Swapping side chains on a minibinder for a putative ATPase

The target is a putative ATPase from the spotted fever group, and the sequence used here may cover just one domain of it.

Target sequence: MVIFGLYYLRDKQKREVDLVITKDNQPWILVEAKVSDSTVSSSLKYFHELLKPEFSFQVIQNKQAISGSCFDKPGLWIVPAITFLSQLV

Starting binder, 91 residues: NLDYELGPVSEDQPLSDFEDAVYFSLKVKELKERGASPKVIEEARRLAREAIEEAVKSGDKSYSKSTVRRALSLLDKGGSSEEALAAFKAQ

Predicted structure:
Amino acid sequence: MVIFGLYYLRDKQKREVDLVITKDNQPWILVEAKVSDSTVSSSLKYFHELLKPEFSFQVIQNKQAISGSCFDKPGLWIVPAITFLSQLV
Amino acid sequence: NLDYELGPVSEDQPLSDFEDAVYFSLKVKELKERGASPKVIEEARRLAREAIEEAVKSGDKSYSKSTVRRALSLLDKGGSSEEALAAFKAQ
Repeated sequence: MVIFGLYYLRDKQKREVDLVITKDNQPWILVEAKVSDSTVSSSLKYFHELLKPEFSFQVIQNKQAISGSCFDKPGLWIVPAITFLSQLV
Repeated sequence: NLDYELGPVSEDQPLSDFEDAVYFSLKVKELKERGASPKVIEEARRLAREAIEEAVKSGDKSYSKSTVRRALSLLDKGGSSEEALAAFKAQ
């Protein structure tokens, strides 16, 4: 049985990521949520390299859905919120 | 020694709309992996879609983790989908 966990992430240098999703106690997905499109969060980049999750997403709430899977390739991606959430199910 | 902290998303405070959507989506995945009945999975999928719609629209309402957990627990223990849905909507 797969067990998912949901955490926030911060360090003493004030770097933060909104969510870490774990899968069987391993970092699986990091998520930084933004209202509008912007450059990739430096904290998200930092923790992506440190924790080496399969995916990291900067999720944009006001961005239109796109076609194609955001889970096709491991990496750090900027995606619309609706696309990420609908494909996570 | 580690320079960072992983804190659980609090069980005792309201989740944001986005966090609700992630939480409900993950619960659908857990139910599918556990082999829950198709009816239970479909109701959970409907609740996840509602949470996703609220998150995208930036709505003011959110469902707490404890409400979701209780609704899914009722379905697990043989409660009807109507009872689970009612518990979820009663927040």

The site on the target includes a strand running through Tyr8 and Arg10, with helical residues Phe47, Leu50 and Leu51 nearby. It extends over a largely nonpolar surface that takes in Phe4, Leu19, Ile21, Trp28 and the end of the chain from Ile82 to Val89. The binder meets it with a short strand and its first two helices.

All structures and binding effects here come from computation, not measurement. Each variant is made from the template, the best design so far, and compared with it.

What happens with Pro8→Glu, in the loop after the binder's strand?

Result: The variant comes out behind in the prediction. Pro8 rests against target Tyr7, whereas the glutamate variant cannot be placed reliably. Proline's rigid ring may help shape this loop. The template is unchanged.

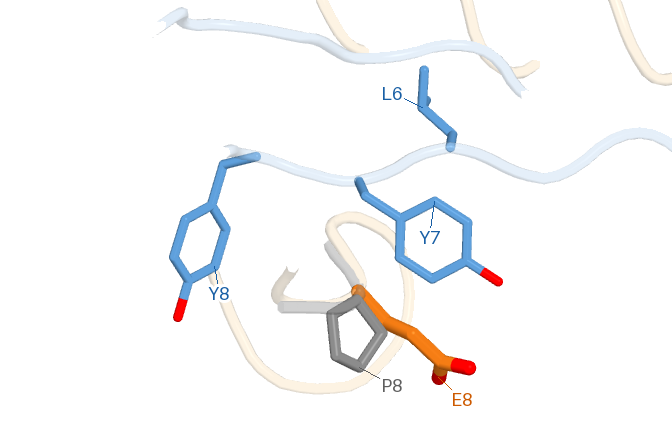
Pro8→Glu near target Leu6, Tyr7 and Tyr8, with the old side chain gray, the new one orange and target residues blue. In every panel, a dashed line is a polar contact in that particular model; only those that persist from model to model count as bonds in the text.

How does Lys29→Arg, in the binder's first helix, affect the interface?

Result: The modelled interface improves, and this variant becomes the template. Like lysine, arginine lies against target Phe4, Trp28 and Val89 and hydrogen-bonds to the Leu88 backbone, though it gives up packing on Leu88. Its flat, hydrogen-bonding tip may suit this aromatic corner better. Elsewhere, binder Ser62, Tyr63 and Ser81 gain contacts, which could also contribute.

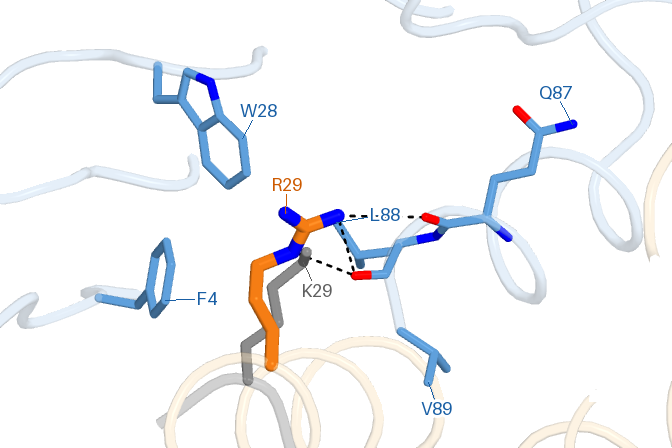
Lys29→Arg with target Phe4, Trp28, Gln87, Leu88 and Val89.

What does Glu33→Ser do, one turn farther along that helix?

Result: Predicted affinity is about the same. Glutamate only grazes target Val2 and Phe4, while serine packs on Val2 and hydrogen-bonds to its backbone. The new bond brings no clear benefit, and the template keeps Glu33.

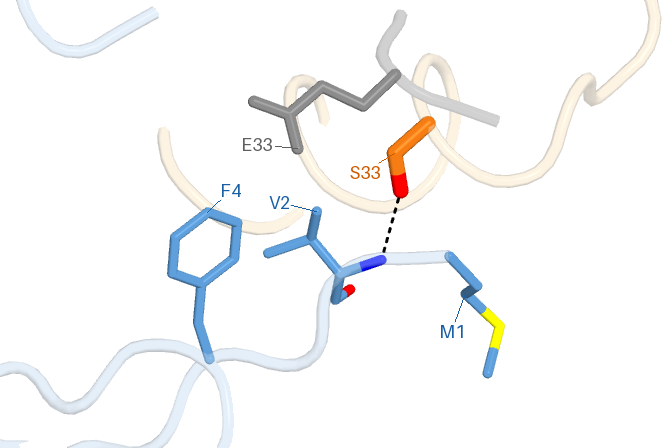
Glu33→Ser beside target Met1, Val2 and Phe4.

What follows from pairing Tyr4→Arg in the binder's strand with Arg29→Phe in its first helix?

Result: Predicted binding is far weaker, and the pair is dropped. No dependable pose emerges. Tyr4 normally sits against target Leu9, Asp11, Phe47, Leu50 and Leu51, a mostly oily patch that probably suits a ring better than a charge. Phenylalanine, meanwhile, cannot make Arg29's hydrogen bond to the target backbone. Either swap could be responsible.

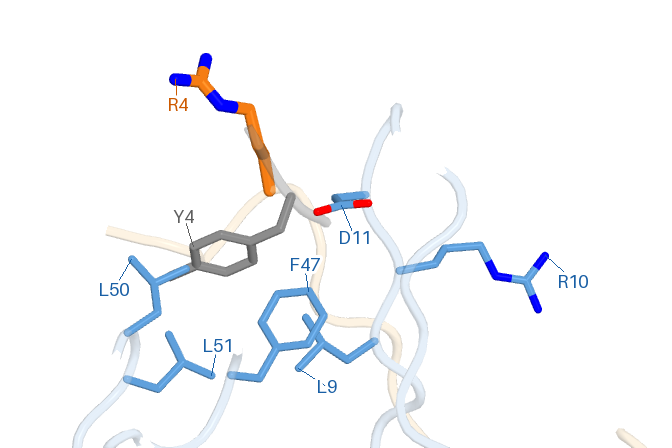
Tyr4→Arg, with the variant laid onto the earlier pose, near target Leu9, Asp11, Phe47, Leu50 and Leu51.

How do Val22→Ile, Ser25→Ala and Glu33→Ser fare together in the binder's first helix?

Result: This is a better predicted binder, and all three swaps enter the template. Ile22 keeps valine's contacts with target Ile21 and Leu88 and trades Leu19 for Leu6 and Phe84, plausibly filling the nonpolar hollow more fully. Ala25 touches target Leu88 and Val89, as serine does. Ser33 packs on target Met1 and Val2 and bonds to the Val2 backbone, but its neutral showing alone suggests that the other swaps matter more. Binder Ser62 and Tyr63 lose their contacts.

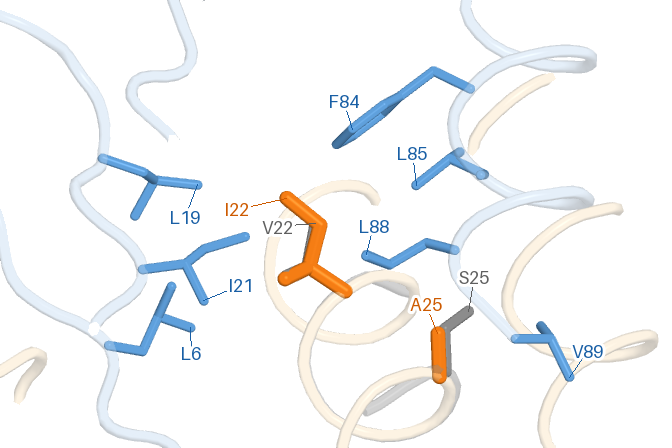
Val22→Ile and Ser25→Ala among target Leu6, Ile21, Phe84, Leu88 and Val89.

What is the effect of reversing just one of those swaps, with Ala25→Ser?

Result: Predicted affinity decreases, so Ala25 stays. Both side chains touch target Leu88 and Val89, which suggests that the difference is chemical. A methyl group suits these nonpolar neighbours better than a hydroxyl, and alanine also favors a helix.

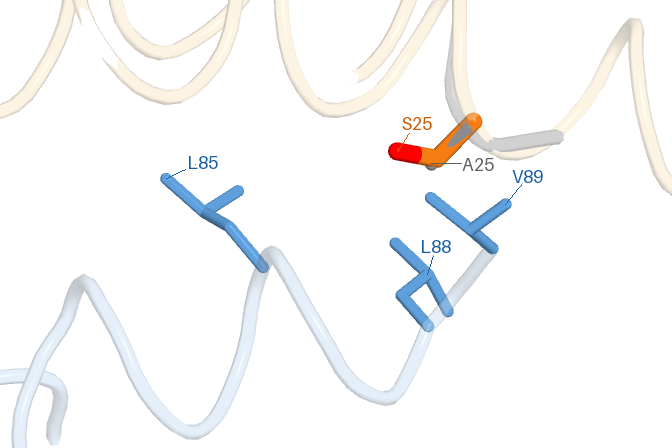
Ala25→Ser facing target Leu85, Leu88 and Val89.

What comes of Asp3→Phe, just before the binder's strand, with Ile22→Phe and Arg29→Gln in its first helix?

Result: The variant falls far behind in the prediction and is set aside. Its position on the target is uncertain. Replacing Asp3 removes a like charge near target Asp11, but Phe22 may crowd the hollow beside target Ile21 and Phe84, and Gln29 lacks arginine's reach and charge. This variant cannot separate those effects.

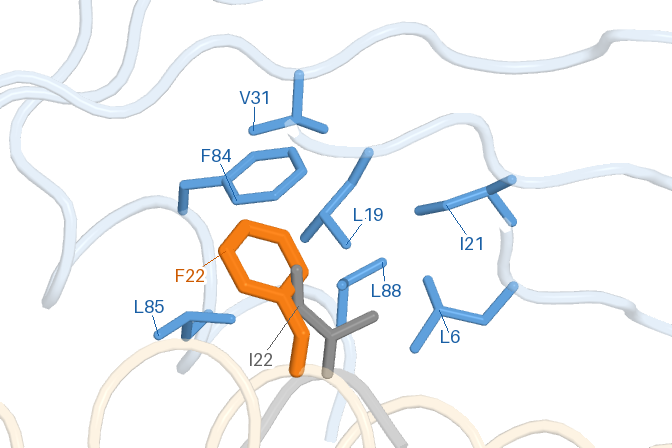
Ile22→Phe surrounded by target Leu6, Leu19, Ile21, Phe84 and Leu88.

How does the binder respond to Glu19→Asp in its first helix and Arg45→Leu in its second?

Result: The modelled interface deteriorates sharply, and neither swap is kept. Glu19 packs on target Leu19, which the shorter aspartate scarcely reaches. Leu45 touches target Val89 just as arginine does. These small contact changes do not explain so large a drop, although aspartate's poor fit to helices may play a part.

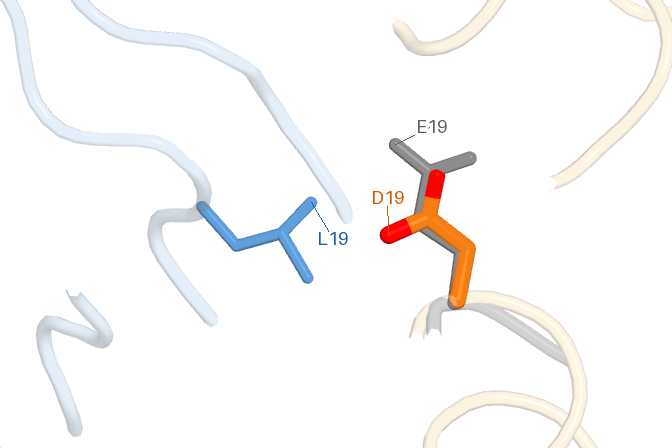
Glu19→Asp next to target Leu19.

What about Glu19→Val, Ala25→Gln and Arg34→Ser, all in the binder's first helix?

Result: This is a much poorer predicted binder, so the template stands. Val19 still touches target Leu19, and Ser34 still touches target Met1. Gln25 stays against target Leu88 and Val89 and adds a hydrogen bond to the Leu85 backbone. However, binder Pro8 loses target Tyr7, Val9 loses its backbone bond to target Leu6, and Phe18 loses target Ala33. The larger residue at 25 may nudge the binder out of place, though it is not tested alone.

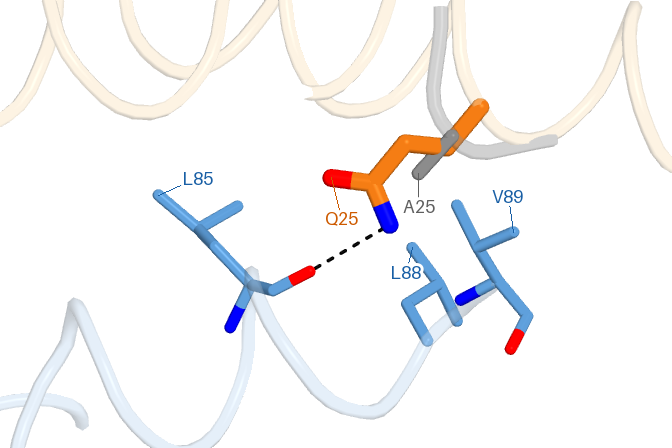
Ala25→Gln opposite target Leu85, Leu88 and Val89.

What happens when Gly7→Ile, at the end of the binder's strand, accompanies Val9→Pro in the following loop?

Result: Predicted binding is stronger, and both swaps join the template. Ile7 preserves the backbone pairing with target Tyr8 and adds packing on Arg10. Pro9 gives up valine's contacts with target Leu6 and Tyr7, including a backbone hydrogen bond, and settles against Tyr8. Binder Glu19 now also packs on that tyrosine and hydrogen-bonds to it. Isoleucine favors strands and proline stiffens loops, so either or both may steady this segment.

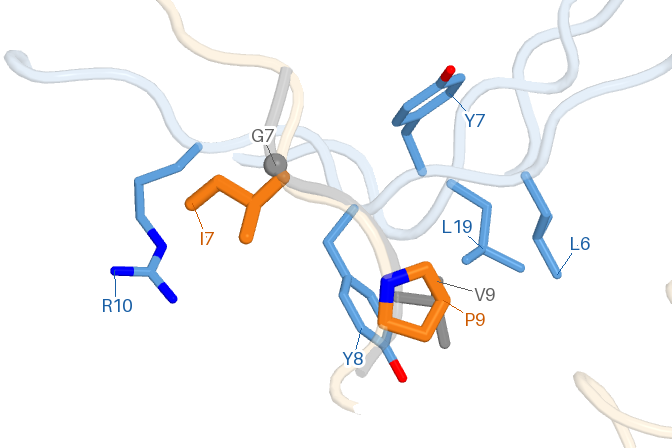
Gly7→Ile and Val9→Pro along target Leu6, Tyr7, Tyr8 and Arg10.

How does Pro8→Glu in the binder's loop fare alongside Glu19→Ala and Phe24→Ala in its first helix?

Result: The combination comes out behind in the prediction and is not carried forward. Glu8 keeps the contact with target Tyr7, and neither residue at binder position 24 engages the target steadily. Ala19 retains target Leu19 but loses both the packing and the hydrogen bond with Tyr8, though binder Pro14 and Leu15 now reach that tyrosine. The loss at 19 may matter, but Pro8→Glu is also unfavorable alone on the starting binder.

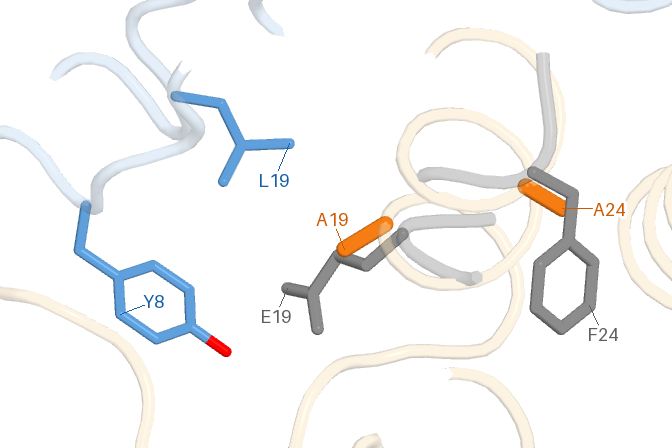
Glu19→Ala and Phe24→Ala, with target Tyr8 and Leu19.

What is the effect of Glu5→Asp in the binder's strand plus Ala48→Ile in its second helix?

Result: Predicted affinity decreases, leaving the template as it is. Asp5 maintains the backbone pairing with target Arg10, and Ile48 packs on target Val89, which alanine only brushes. Elsewhere, binder residues 13 to 15 gain contacts, while Phe18 loses target Leu19 and Glu19 stops packing on target Tyr8. Aspartate's low preference for strands or isoleucine's bulk could lie behind this rearrangement.

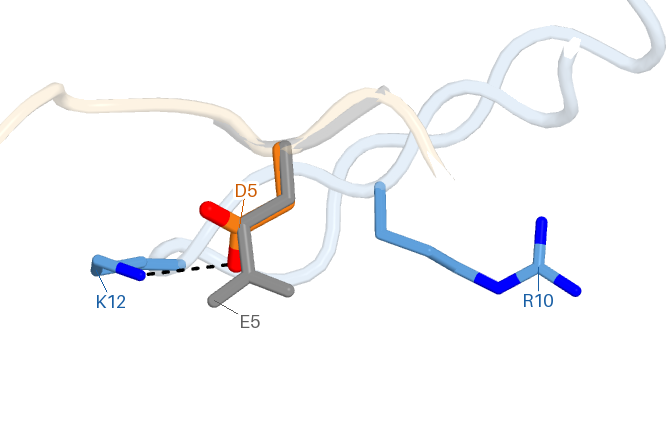
Glu5→Asp near target Arg10 and Lys12.

What does Arg29→Leu do on its own in the binder's first helix?

Result: The modelled interface deteriorates greatly, and Arg29 is retained. In the template, arginine packs on target Phe4 and Trp28 and hydrogen-bonds to the backbone of Gln87 and Leu88. Leucine makes only glancing contact with target Ile29 and Leu88. The binder shifts, losing Asp3's backbone bond to target Lys12 and Phe18's packing on target Leu19 and Val31. This position appears to need a long side chain that donates hydrogen bonds, as lysine and arginine do.

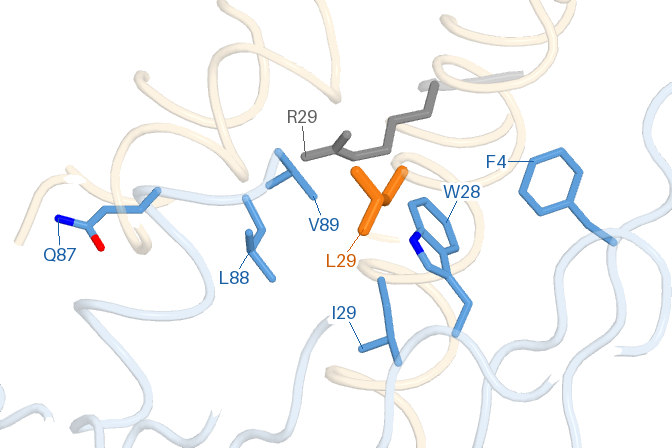
Arg29→Leu with target Phe4, Trp28, Ile29, Gln87 and Leu88.

And what does Ile22→Phe do on its own in the same helix?

Result: The variant lands far behind in the prediction, so Ile22 remains. The ring keeps target Ile21, Phe84 and Leu88, and exchanges Leu6 for Leu19 and Leu85. Yet the binder moves, and its Phe18 loses target Leu19. A hollow that accepts valine and isoleucine seems too tight for phenylalanine, which may also help explain the earlier variant containing this swap.

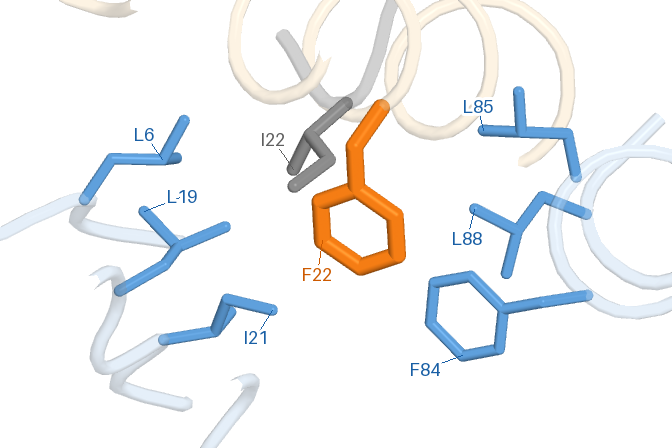
Ile22→Phe amid target Leu6, Leu19, Ile21, Phe84, Leu85 and Leu88.

How does Ile52→Ser, in the binder's second helix, change things?

Result: Predicted binding is weaker, and the swap is discarded. Both residues touch target Leu85, but small, polar serine probably covers that leucine less well than isoleucine does.

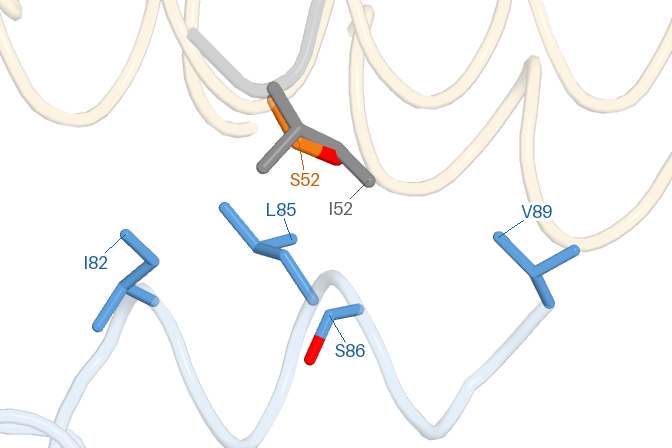
Ile52→Ser near target Ile82, Leu85, Ser86 and Val89.

What follows from Phe18→Met, Ile22→Glu and Leu26→Phe, on successive turns of the binder's first helix?

Result: Predicted affinity decreases steeply, and the template is unchanged. The variant finds no trustworthy placement. In the template, Phe18 nestles among target Leu19, Val31, Ala33, Val59, Phe84 and Leu85, Ile22 fills the adjoining hollow, and Leu26 meets target Phe4, Ile21 and Leu88. Burying a charge at 22 is a likely cost, but the changes in shape on either side could matter too.

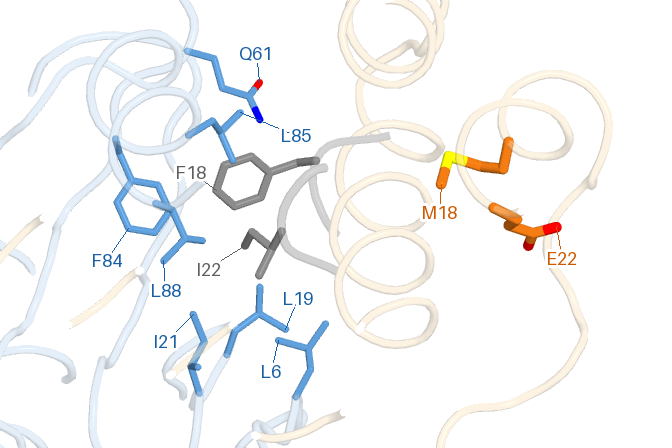
Phe18→Met and Ile22→Glu, with the variant laid onto the earlier pose, among target Leu6, Leu19, Ile21, Phe84 and Leu85.

What happens with Leu6→Phe in the binder's strand?

Result: The modelled interface is neither clearly better nor worse, so Leu6 stays. Phenylalanine keeps leucine's contacts with target Tyr7, Leu9 and Val20 and also reaches Thr22, Pro27 and Leu51. There seems to be room for a ring, but the wider contact brings no evident gain.

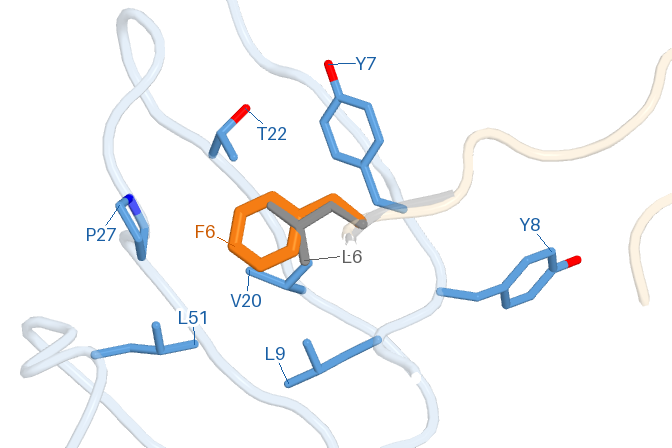
Leu6→Phe against target Tyr7, Leu9, Val20, Thr22, Pro27 and Leu51.

How does Leu6→Phe fare with Ser33→Lys in the binder's first helix and Val56→Glu in its second?

Result: This is a far poorer predicted binder, and none of the swaps is adopted. Phe6 makes the same contacts as it does alone, which points toward the other changes. Lys33 loses serine's backbone bond and only skims target Val2, while charged Glu56 gives up valine's nonpolar contact with target Ile82. The binder shifts, and its Arg29 leaves target Trp28.

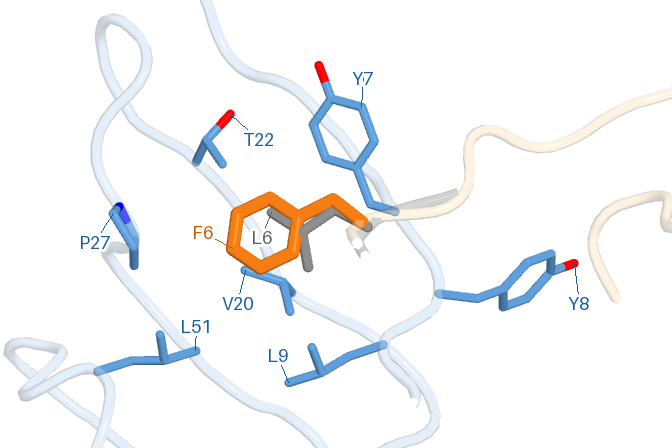
Leu6→Phe with target Tyr7, Leu9, Val20, Thr22, Pro27 and Leu51.

What is the effect of Ala55→Arg in the binder's second helix?

Result: Predicted binding is much weaker, and Ala55 is kept. Alanine lightly touches target Leu85, whereas arginine has no lasting contact with the target. Binder Arg45 gains a hydrogen bond to the backbone of target Val89. The contacts do not account for the size of the loss.

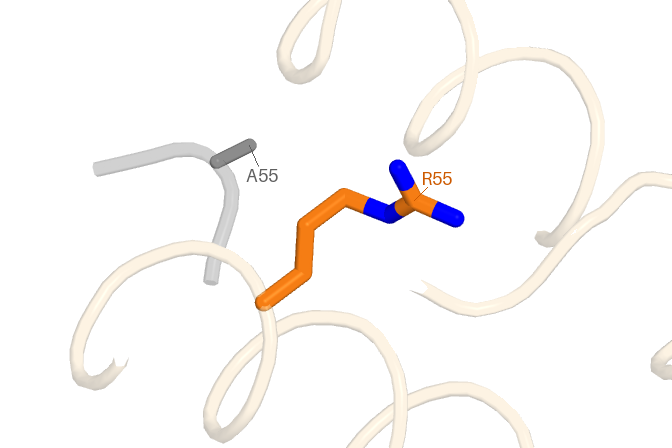
Ala55→Arg, with the old binder laid onto the new pose and no target residue close enough to draw.

The best design overall carries Gly7→Ile, Val9→Pro, Val22→Ile, Ser25→Ala, Lys29→Arg and Glu33→Ser. It comes out far ahead of the starting binder in the prediction, and its interface is modelled with confidence.

Final binder sequence: NLDYELIPPSEDQPLSDFEDAIYFALKVRELKSRGASPKVIEEARRLAREAIEEAVKSGDKSYSKSTVRRALSLLDKGGSSEEALAAFKAQ

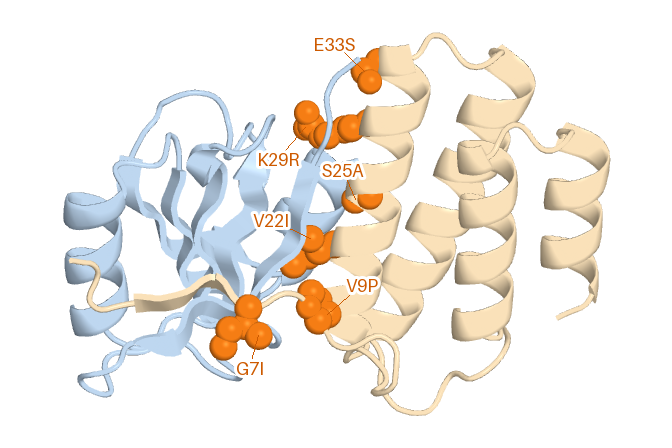
The whole final complex, with the target pale blue, the binder pale orange and side chains that differ from the start shown as orange spheres.

For this target, the predictions favor a binder strand that pairs with the backbone at target Tyr8, Arg10 and Lys12. In the best design, binder Tyr4 covers the patch around target Phe47, and position 6 accepts either leucine or phenylalanine. Ile7 and Pro9 are favored as a pair, with proline kept at 8 and Glu19 reaching target Tyr8.

On the binder's first helix, the predictions favor nonpolar side chains of well-matched size: Phe18, Ile22 and Leu26 in the hydrophobic surface, and a small alanine at 25 against target Leu88 and Val89. Arginine is preferred at 29, where it combines aromatic packing with hydrogen bonds to the target backbone. On the second helix, Ile52 and Val56 cover target Leu85 and Ile82.

The single swaps argue against glutamate at binder position 8, phenylalanine at 22, serine at 25 or 52, leucine at 29 and arginine at 55. Charges at 4, 22 and 56 also look risky, though they are tried only in combinations. An added contact or hydrogen bond does not by itself mean stronger predicted binding, especially when the rest of the binder moves.